# Side-chain replacements in an antibody Fv designed against a DUF6894 protein

The target was a DUF6894 domain-containing protein from an unclassified Bradyrhizobium.

Target sequence: MTRYFFNVGGIRPFQDTLGEELFDDNAAWQAALDIARHIVASLRPGEGCRLEVMSAGRLIHSIEMTTKPSHAPALVDCDTNLASLR

Starting Fv, numbered sequentially along each chain: VH: QVQLQQSGPRLVRPSQTLSLTCAISGDSINSPIHSWSWIRQSPSRGLEWLGRTIFFLFGINDYAVSVKSRITVNPDTSRNQFTLQLNSVTPEDTALYYCARLRFISQLSGDDKDYWGQGTLVTVSS VL: QSALTQPASVSGSPGQSITISCTGTSSDVGDDDDFSWYQQHPDKAPKVLLYEDNKRTSGVSSRFSGSKSGNTASLTISGLQAEDQADYHCSSSTYNFLGVFGGGTKLTVL

Computed backbone of the complex, before any changes:
Amino acid sequence: MTRYFFNVGGIRPFQDTLGEELFDDNAAWQAALDIARHIVASLRPGEGCRLEVMSAGRLIHSIEMTTKPSHAPALVDCDTNLASLR
Amino acid sequence: QVQLQQSGPRLVRPSQTLSLTCAISGDSINSPIHSWSWIRQSPSRGLEWLGRTIFFLFGINDYAVSVKSRITVNPDTSRNQFTLQLNSVTPEDTALYYCARLRFISQLSGDDKDYWGQGTLVTVSS
Amino acid sequence: QSALTQPASVSGSPGQSITISCTGTSSDVGDDDDFSWYQQHPDKAPKVLLYEDNKRTSGVSSRFSGSKSGNTASLTISGLQAEDQADYHCSSSTYNFLGVFGGGTKLTVL
Repeated sequence: MTRYFFNVGGIRPFQDTLGEELFDDNAAWQAALDIARHIVASLRPGEGCRLEVMSAGRLIHSIEMTTKPSHAPALVDCDTNLASLR
Repeated sequence: QVQLQQSGPRLVRPSQTLSLTCAISGDSINSPIHSWSWIRQSPSRGLEWLGRTIFFLFGINDYAVSVKSRITVNPDTSRNQFTLQLNSVTPEDTALYYCARLRFISQLSGDDKDYWGQGTLVTVSS
Repeated sequence: QSALTQPASVSGSPGQSITISCTGTSSDVGDDDDFSWYQQHPDKAPKVLLYEDNKRTSGVSSRFSGSKSGNTASLTISGLQAEDQADYHCSSSTYNFLGVFGGGTKLTVL
């Protein structure tokens, strides 16, 4: 078990001061993917975020999340993904 | 060792706000890998996921479409608890309400179990 | 009406196998959904048995197994025991959405 910290940069910054004990770097990667999927579901068109997984002061994993800016007038086009409506 | 203890009124009048509290012991609401949910159960609707908060990603709450206009789930880190507020209740909101810590992220630690509060039967009636 | 359809009841004798189905309607639940199964004994909260279609939570007997084909998930209980008598709920979620529950299935062990 190793302690991992999940920090988010970009439009919705978040510094993880608690961390989580996970089995290994592969478990931390799976956690990062699950977190990223939820962040992407909440992003508005044209927004982006970066998730960084840290352990013992070292960067272990990084995920960049982006959305298409072409959905900026989504209310006019009625072309919305389901995550934007929830 | 993780325990969820519910509190709140058992009788609420129509049009009022239903408020329930779930106090957490043996874990922190700040956990980055768990979600904190409200679920209700009634004979006519079965189990319904009402909403969840993932405090780690504060500002990210998922709410069921059926209640999205009336529901708020609020974490409270200073008290290590989270609340349900459901506005403008009707008799159709009568149900057994549960809070739960559900596995948000799979396969990650030795503690992959869900934890549920004891349940609160809420009646909405004049 | 629920977006997930389960049989209202199933029954089996001790030692036999039974299967409970959970079928989504076309527009709300598809083959990309992750299915979960919950067991609920009388007067108790539900307990998760399976998640991501076929993964057992820690401490759940290997007698419980899950599968998915298209928009239908199945829970199979082998070596049926008296303690398996309970309500069983399926749930489904897409990647981006809060999940939904089926109507539940009452399992009777004869």

All structures and binding outcomes described here were predicted computationally, and none was measured.

## Heavy-chain S106R

When S106R was put into the heavy chain, predicted affinity rose. The starting design could not be placed reliably on the target, whereas here Arg106, in CDR-H3, hydrogen-bonded to target Gln30. The longer side chain may have reached a partner inaccessible to serine. This variant became the running best.

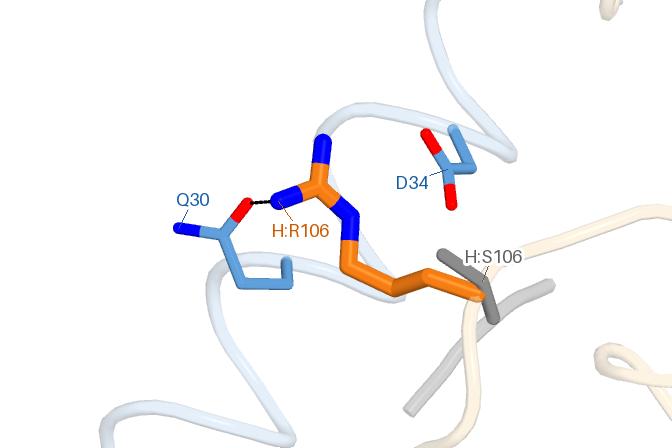
Heavy-chain S106R near target Gln30 and Asp34, with the old side chain gray, the new one orange and target residues blue. Dashes in these pictures mark polar contacts in a single prediction; the text counts only contacts that most of the models share.

## Heavy-chain P32V

Carrying P32V, the Fv was predicted to bind more strongly than the running best. In CDR-H1, Pro32 had rested against target Phe6 and Glu20. Valine kept these contacts, added target Phe14 and Ile35, and formed a backbone hydrogen bond to Glu20, plausibly using the amide hydrogen that proline lacks. Although heavy-chain Ile54 left target His38, the replacement was retained.

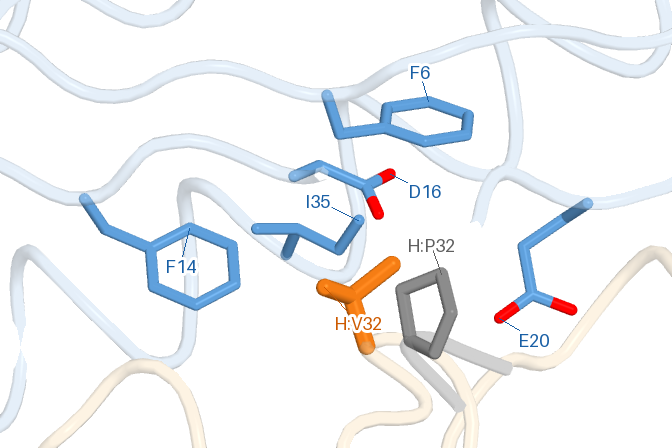
Heavy-chain P32V among target Phe6, Phe14, Asp16, Glu20 and Ile35.

## Heavy-chain F55L

The computed effect of F55L on binding was neutral. Both side chains lay against target Phe14, suggesting that this CDR-H2 contact did not require an aromatic ring. The running best was unchanged.

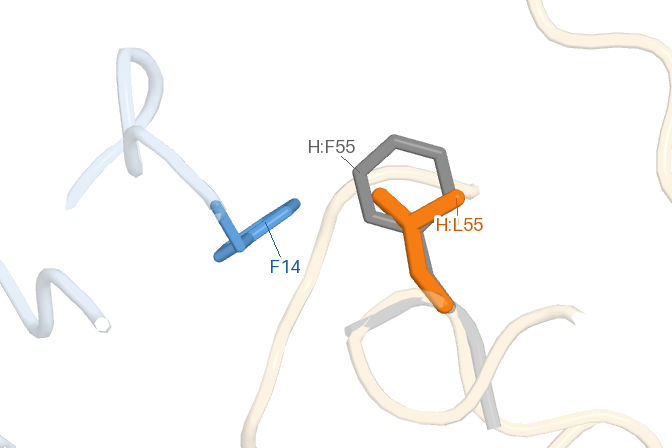
Heavy-chain F55L beside target Phe14.

## Heavy-chain R52Y/I60Y

The predicted affinity of R52Y/I60Y came out about even with the running best. Heavy-chain position 52 only grazed target His38 with either residue. Heavy-chain Tyr60 kept isoleucine's contact with target Ser42 and extended to His38 and Ala41, but elsewhere heavy-chain Val32 lost target Phe14. The broader contact brought no evident benefit, and neither replacement was kept.

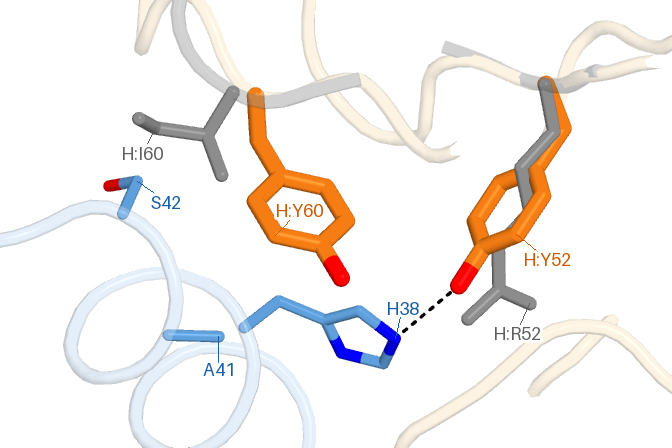
Heavy-chain R52Y/I60Y near target His38, Ala41 and Ser42, with the old Fv superposed on the new pose.

## Heavy-chain V32Y

When V32Y was introduced, modelled affinity fell. Tyrosine retained target Phe6, Glu20 and Ile35 and reached Asp16, but gave up Phe14 and the backbone hydrogen bond to Glu20. Its ring may have been too bulky to let the loop sit closely. Heavy-chain Val32 stayed.

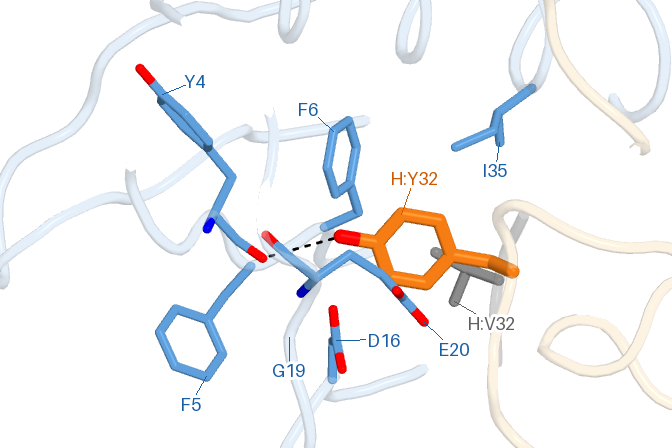
Heavy-chain V32Y with target residues including Phe6, Asp16, Glu20 and Ile35.

## Heavy-chain S31G/light-chain Y95W

With S31G/Y95W, the Fv was expected to bind much like the running best. Heavy-chain Gly31 lost serine's hydrogen bond to target Glu20. In CDR-L3, Trp95 still lay against target Arg37 but exchanged packing on His38 for a backbone hydrogen bond. These changes may have offset each other or mattered little, and neither was carried forward.

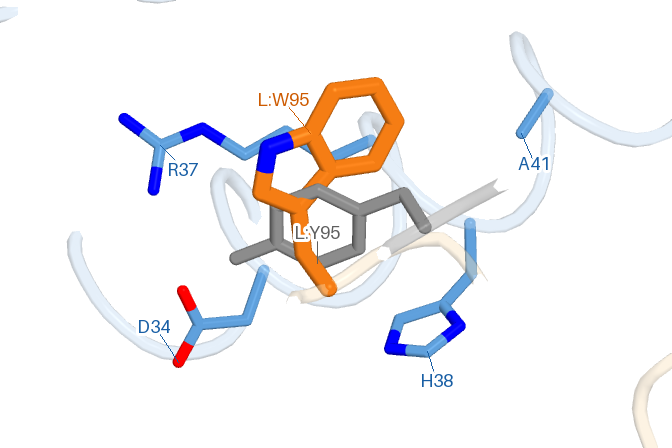
Light-chain Y95W near target Asp34, Arg37, His38 and Ala41.

## Heavy-chain S31R

S31R was computed to be favorable for binding. Where serine had hydrogen-bonded to target Glu20, arginine packed against it and formed a salt bridge, so charge pairing probably contributed. Heavy-chain Ile60 also gained target Ile39, and heavy-chain Arg106 renewed its hydrogen bond to target Gln30. The replacement joined the running best.

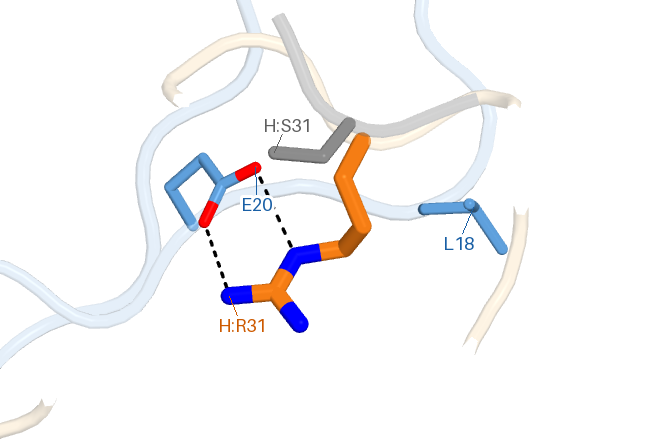
Heavy-chain S31R beside target Leu18 and Glu20.

## Heavy-chain F58P/F104L

Set against the running best, F58P/F104L came out ahead in predicted affinity. The local contacts did not explain this: heavy-chain Pro58 lost phenylalanine's backbone hydrogen bond to target Arg12 and found no stable partner, while heavy-chain Leu104 simply preserved packing on target His38.

The pose shifted, however. Heavy-chain Phe56 gained target His38, and light-chain Tyr95 hydrogen-bonded to target Asp34, while heavy-chain Arg52 lost a hydrogen bond to His38 and heavy-chain Ile60 left target Ile39. The benefit may have come from this reseating. Both replacements were kept.

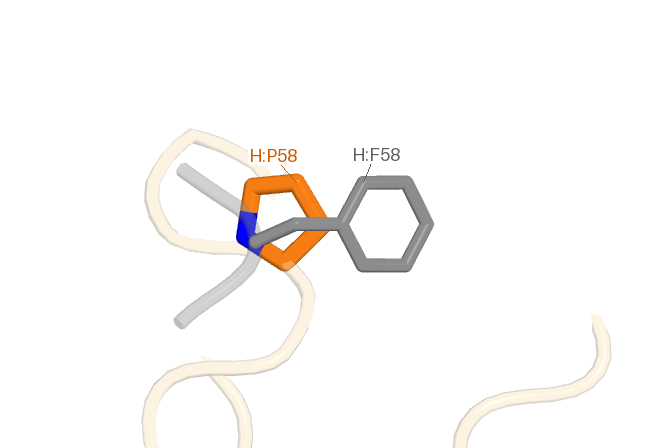
Heavy-chain F58P, with no target residue near enough to be drawn.

## Heavy-chain R106W/light-chain Y95G

Introducing R106W/Y95G lowered predicted affinity. Heavy-chain Trp106 removed a positive charge near target Arg37, but forfeited arginine's packing and backbone hydrogen bond with target Asp34. Light-chain Gly95 lost tyrosine's hydrogen bond to Asp34 and its packing on target Arg37 and His38. Both replacements thinned contact with the target helix, so either could have been responsible. Neither was retained.

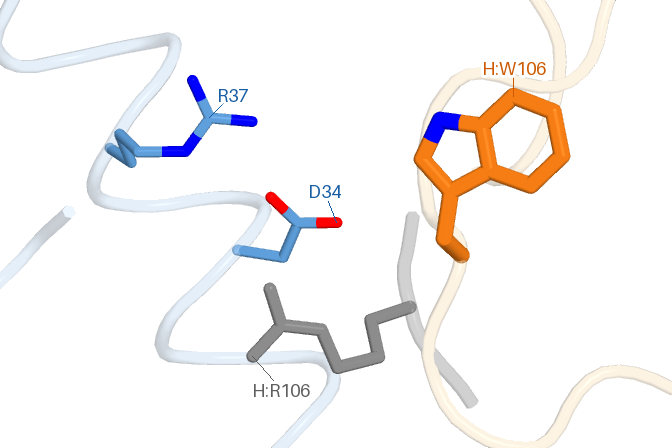
Heavy-chain R106W beside target Asp34 and Arg37.

## Heavy-chain S28M/light-chain Y95V

Carrying S28M/Y95V, the Fv was modelled as binding about as well as the running best. Heavy-chain Met28 settled against target Leu18, which serine had only brushed. Light-chain Val95 lost the hydrogen bond to target Asp34 but kept Arg37 and His38 and added Ala41. New packing may have compensated for the missing bond. The pair was not adopted.

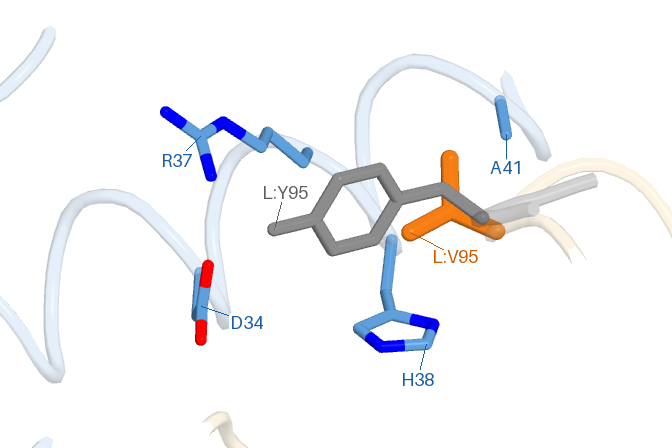
Light-chain Y95V near target Asp34, Arg37, His38 and Ala41.

## Heavy-chain L108M

L108M was neutral for predicted binding. This CDR-H3 side chain moved from target Ala27 to Phe23, apparently trading one nonpolar contact for a comparable one. Leucine remained in the running best.

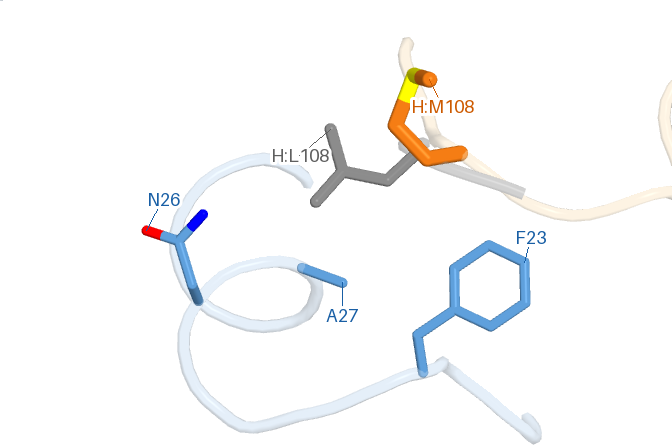
Heavy-chain L108M near target Phe23, Asn26 and Ala27.

## Heavy-chain N30V/I33H

The computed affinity of N30V/I33H came out behind the running best. Heavy-chain Val30 made fuller contact with target Leu18 than asparagine had, and heavy-chain His33 added target Phe6 and Leu22 to isoleucine's contact with Glu20. Heavy-chain Val32 exchanged target Phe6 for Asp16. The added contacts did not explain the decline, although burying a polar imidazole among nonpolar residues may have been costly. Both replacements were dropped.

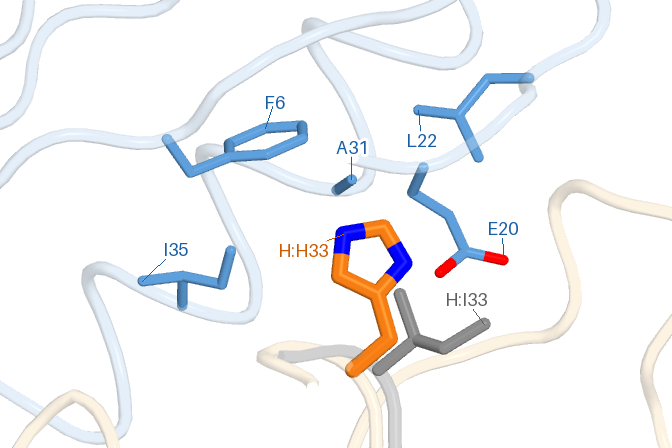
Heavy-chain I33H among target Phe6, Glu20, Leu22, Ala31 and Ile35.

## Heavy-chain F56M

When F56M was put into CDR-H2, predicted affinity fell sharply. Phenylalanine had spanned target Phe14, Ile35, His38 and Ile39, and methionine kept all but His38. Light-chain Tyr95 also lost His38, along with its hydrogen bond to target Asp34. The rigid ring may have organized neighboring contacts in a way that a flexible chain could not. Heavy-chain Phe56 was kept.

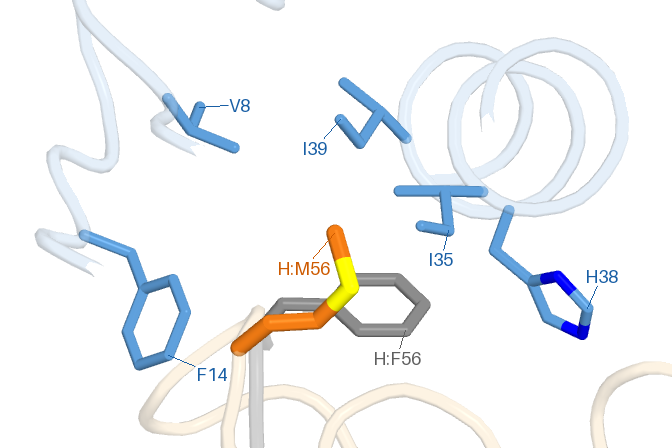
Heavy-chain F56M among target Val8, Phe14, Ile35, His38 and Ile39.

## Heavy-chain N30R/I33F

With N30R/I33F, the Fv was predicted to be a stronger binder than the running best. Heavy-chain Arg30 lay against target Leu18, and heavy-chain Phe33 reached beyond target Glu20 to Phe6, Leu22 and Ala31. Elsewhere, light-chain Tyr95 gained packing on target Asp34, and heavy-chain Arg106 no longer sat near the like charge of target Arg37.

Heavy-chain Val32 again exchanged target Phe6 for Asp16, so that shift did not distinguish this variant from N30V/I33H. Phenylalanine plausibly suited the largely nonpolar patch better than histidine, but its contribution was not separated from that of N30R. Both replacements were carried forward.

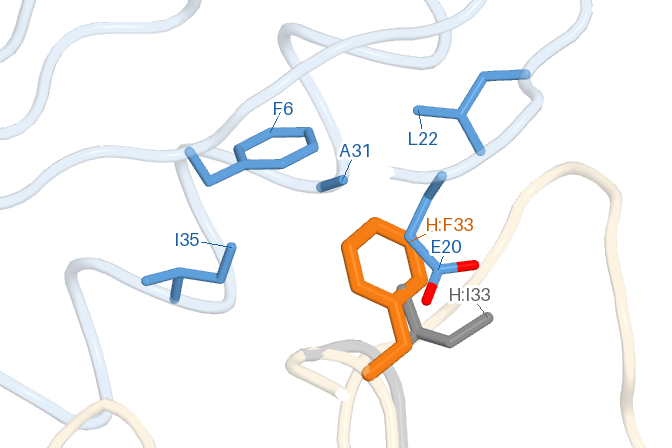
Heavy-chain I33F among target Phe6, Glu20, Leu22, Ala31 and Ile35.

## Heavy-chain F56N

The modelled effect of F56N on binding was unfavorable. Asparagine only skimmed target Phe14 and lost Ile35, His38 and Ile39, consistent with a small polar group fitting poorly on a hydrophobic surface. Heavy-chain Leu57 also lost Ile39. Heavy-chain Phe55 moved from target Phe14 onto Ile35 and Ile39, perhaps explaining why the penalty was milder than with methionine. The running best stood.

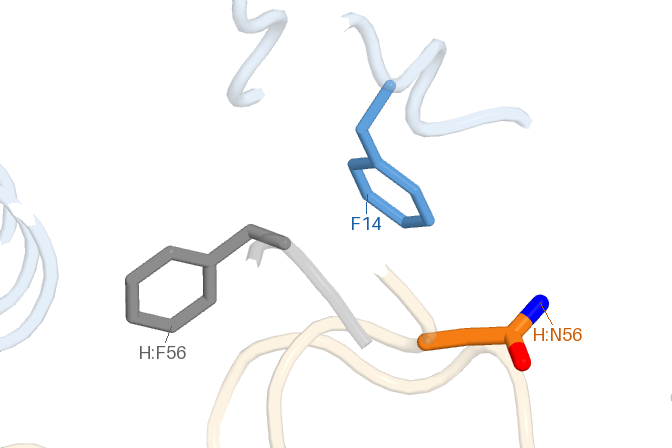
Heavy-chain F56N near target Phe14, with the old Fv superposed on the new pose.

## Heavy-chain F55I/L108F

The predicted affinity of F55I/L108F came out ahead of the running best. Heavy-chain Ile55 preserved the contact with target Phe14, while heavy-chain Phe108 lay on target Glu20 and Leu22 instead of Ala27. The ring may have extended the packing around heavy-chain Phe33, although neither replacement was tested alone. Both were kept.

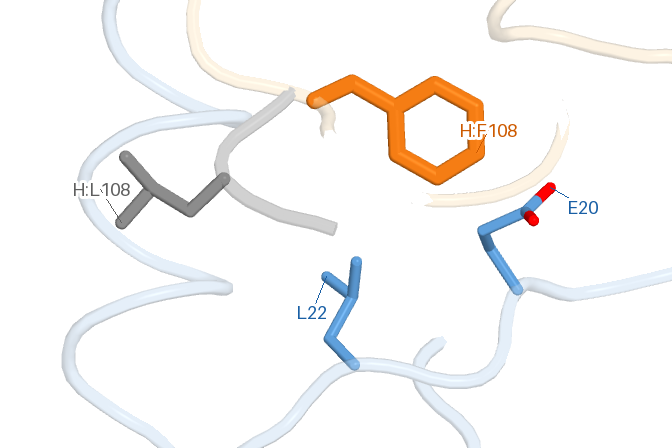
Heavy-chain L108F near target Glu20 and Leu22, with the old Fv superposed on the new pose.

## Final design and target preferences

That variant was the best overall, with a confidently modelled interface and far better predicted binding than the start. It carried heavy-chain N30R/S31R/P32V/I33F/F55I/F58P/F104L/S106R/L108F and an unchanged light chain.

Final Fv: VH: QVQLQQSGPRLVRPSQTLSLTCAISGDSIRRVFHSWSWIRQSPSRGLEWLGRTIIFLPGINDYAVSVKSRITVNPDTSRNQFTLQLNSVTPEDTALYYCARLRLIRQFSGDDKDYWGQGTLVTVSS VL: QSALTQPASVSGSPGQSITISCTGTSSDVGDDDDFSWYQQHPDKAPKVLLYEDNKRTSGVSSRFSGSKSGNTASLTISGLQAEDQADYHCSSSTYNFLGVFGGGTKLTVL

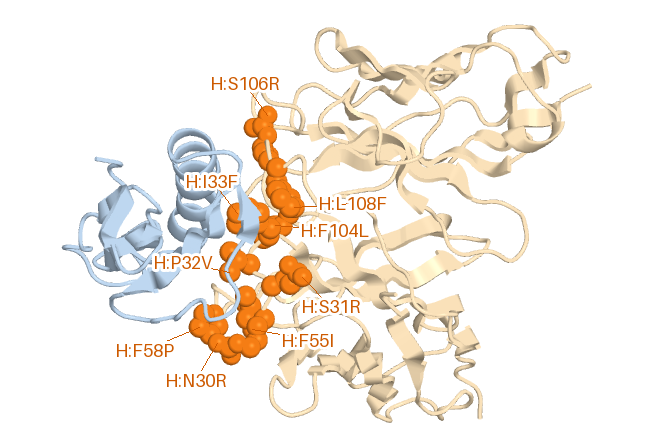
The final complex, with the target pale blue, the Fv pale orange and side chains differing from the start as orange spheres.

The predictions favored nonpolar coverage of the target surface around Phe6, Phe14, Leu22, Ile35 and Ile39. On the heavy chain, this meant phenylalanine at 56, compact valine at 32 and a hydrophobic residue at 55, with phenylalanines at 33 and 108 supported only by paired replacements.

Polar contacts bordered this core. Heavy-chain Arg31 paired with target Glu20, heavy-chain Arg30 hydrogen-bonded to target Thr17 and the Gln15 backbone, and heavy-chain Arg106 and light-chain Tyr95 engaged target Asp34. Light-chain position 95 accepted tryptophan or valine in paired variants.

The predictions disfavored methionine or asparagine at heavy-chain 56 and bulky tyrosine at heavy-chain 32. Less directly, they argued against placing histidine in the patch around target Phe6 and Leu22, or stripping contacts from the helix at target Asp34, Arg37 and His38.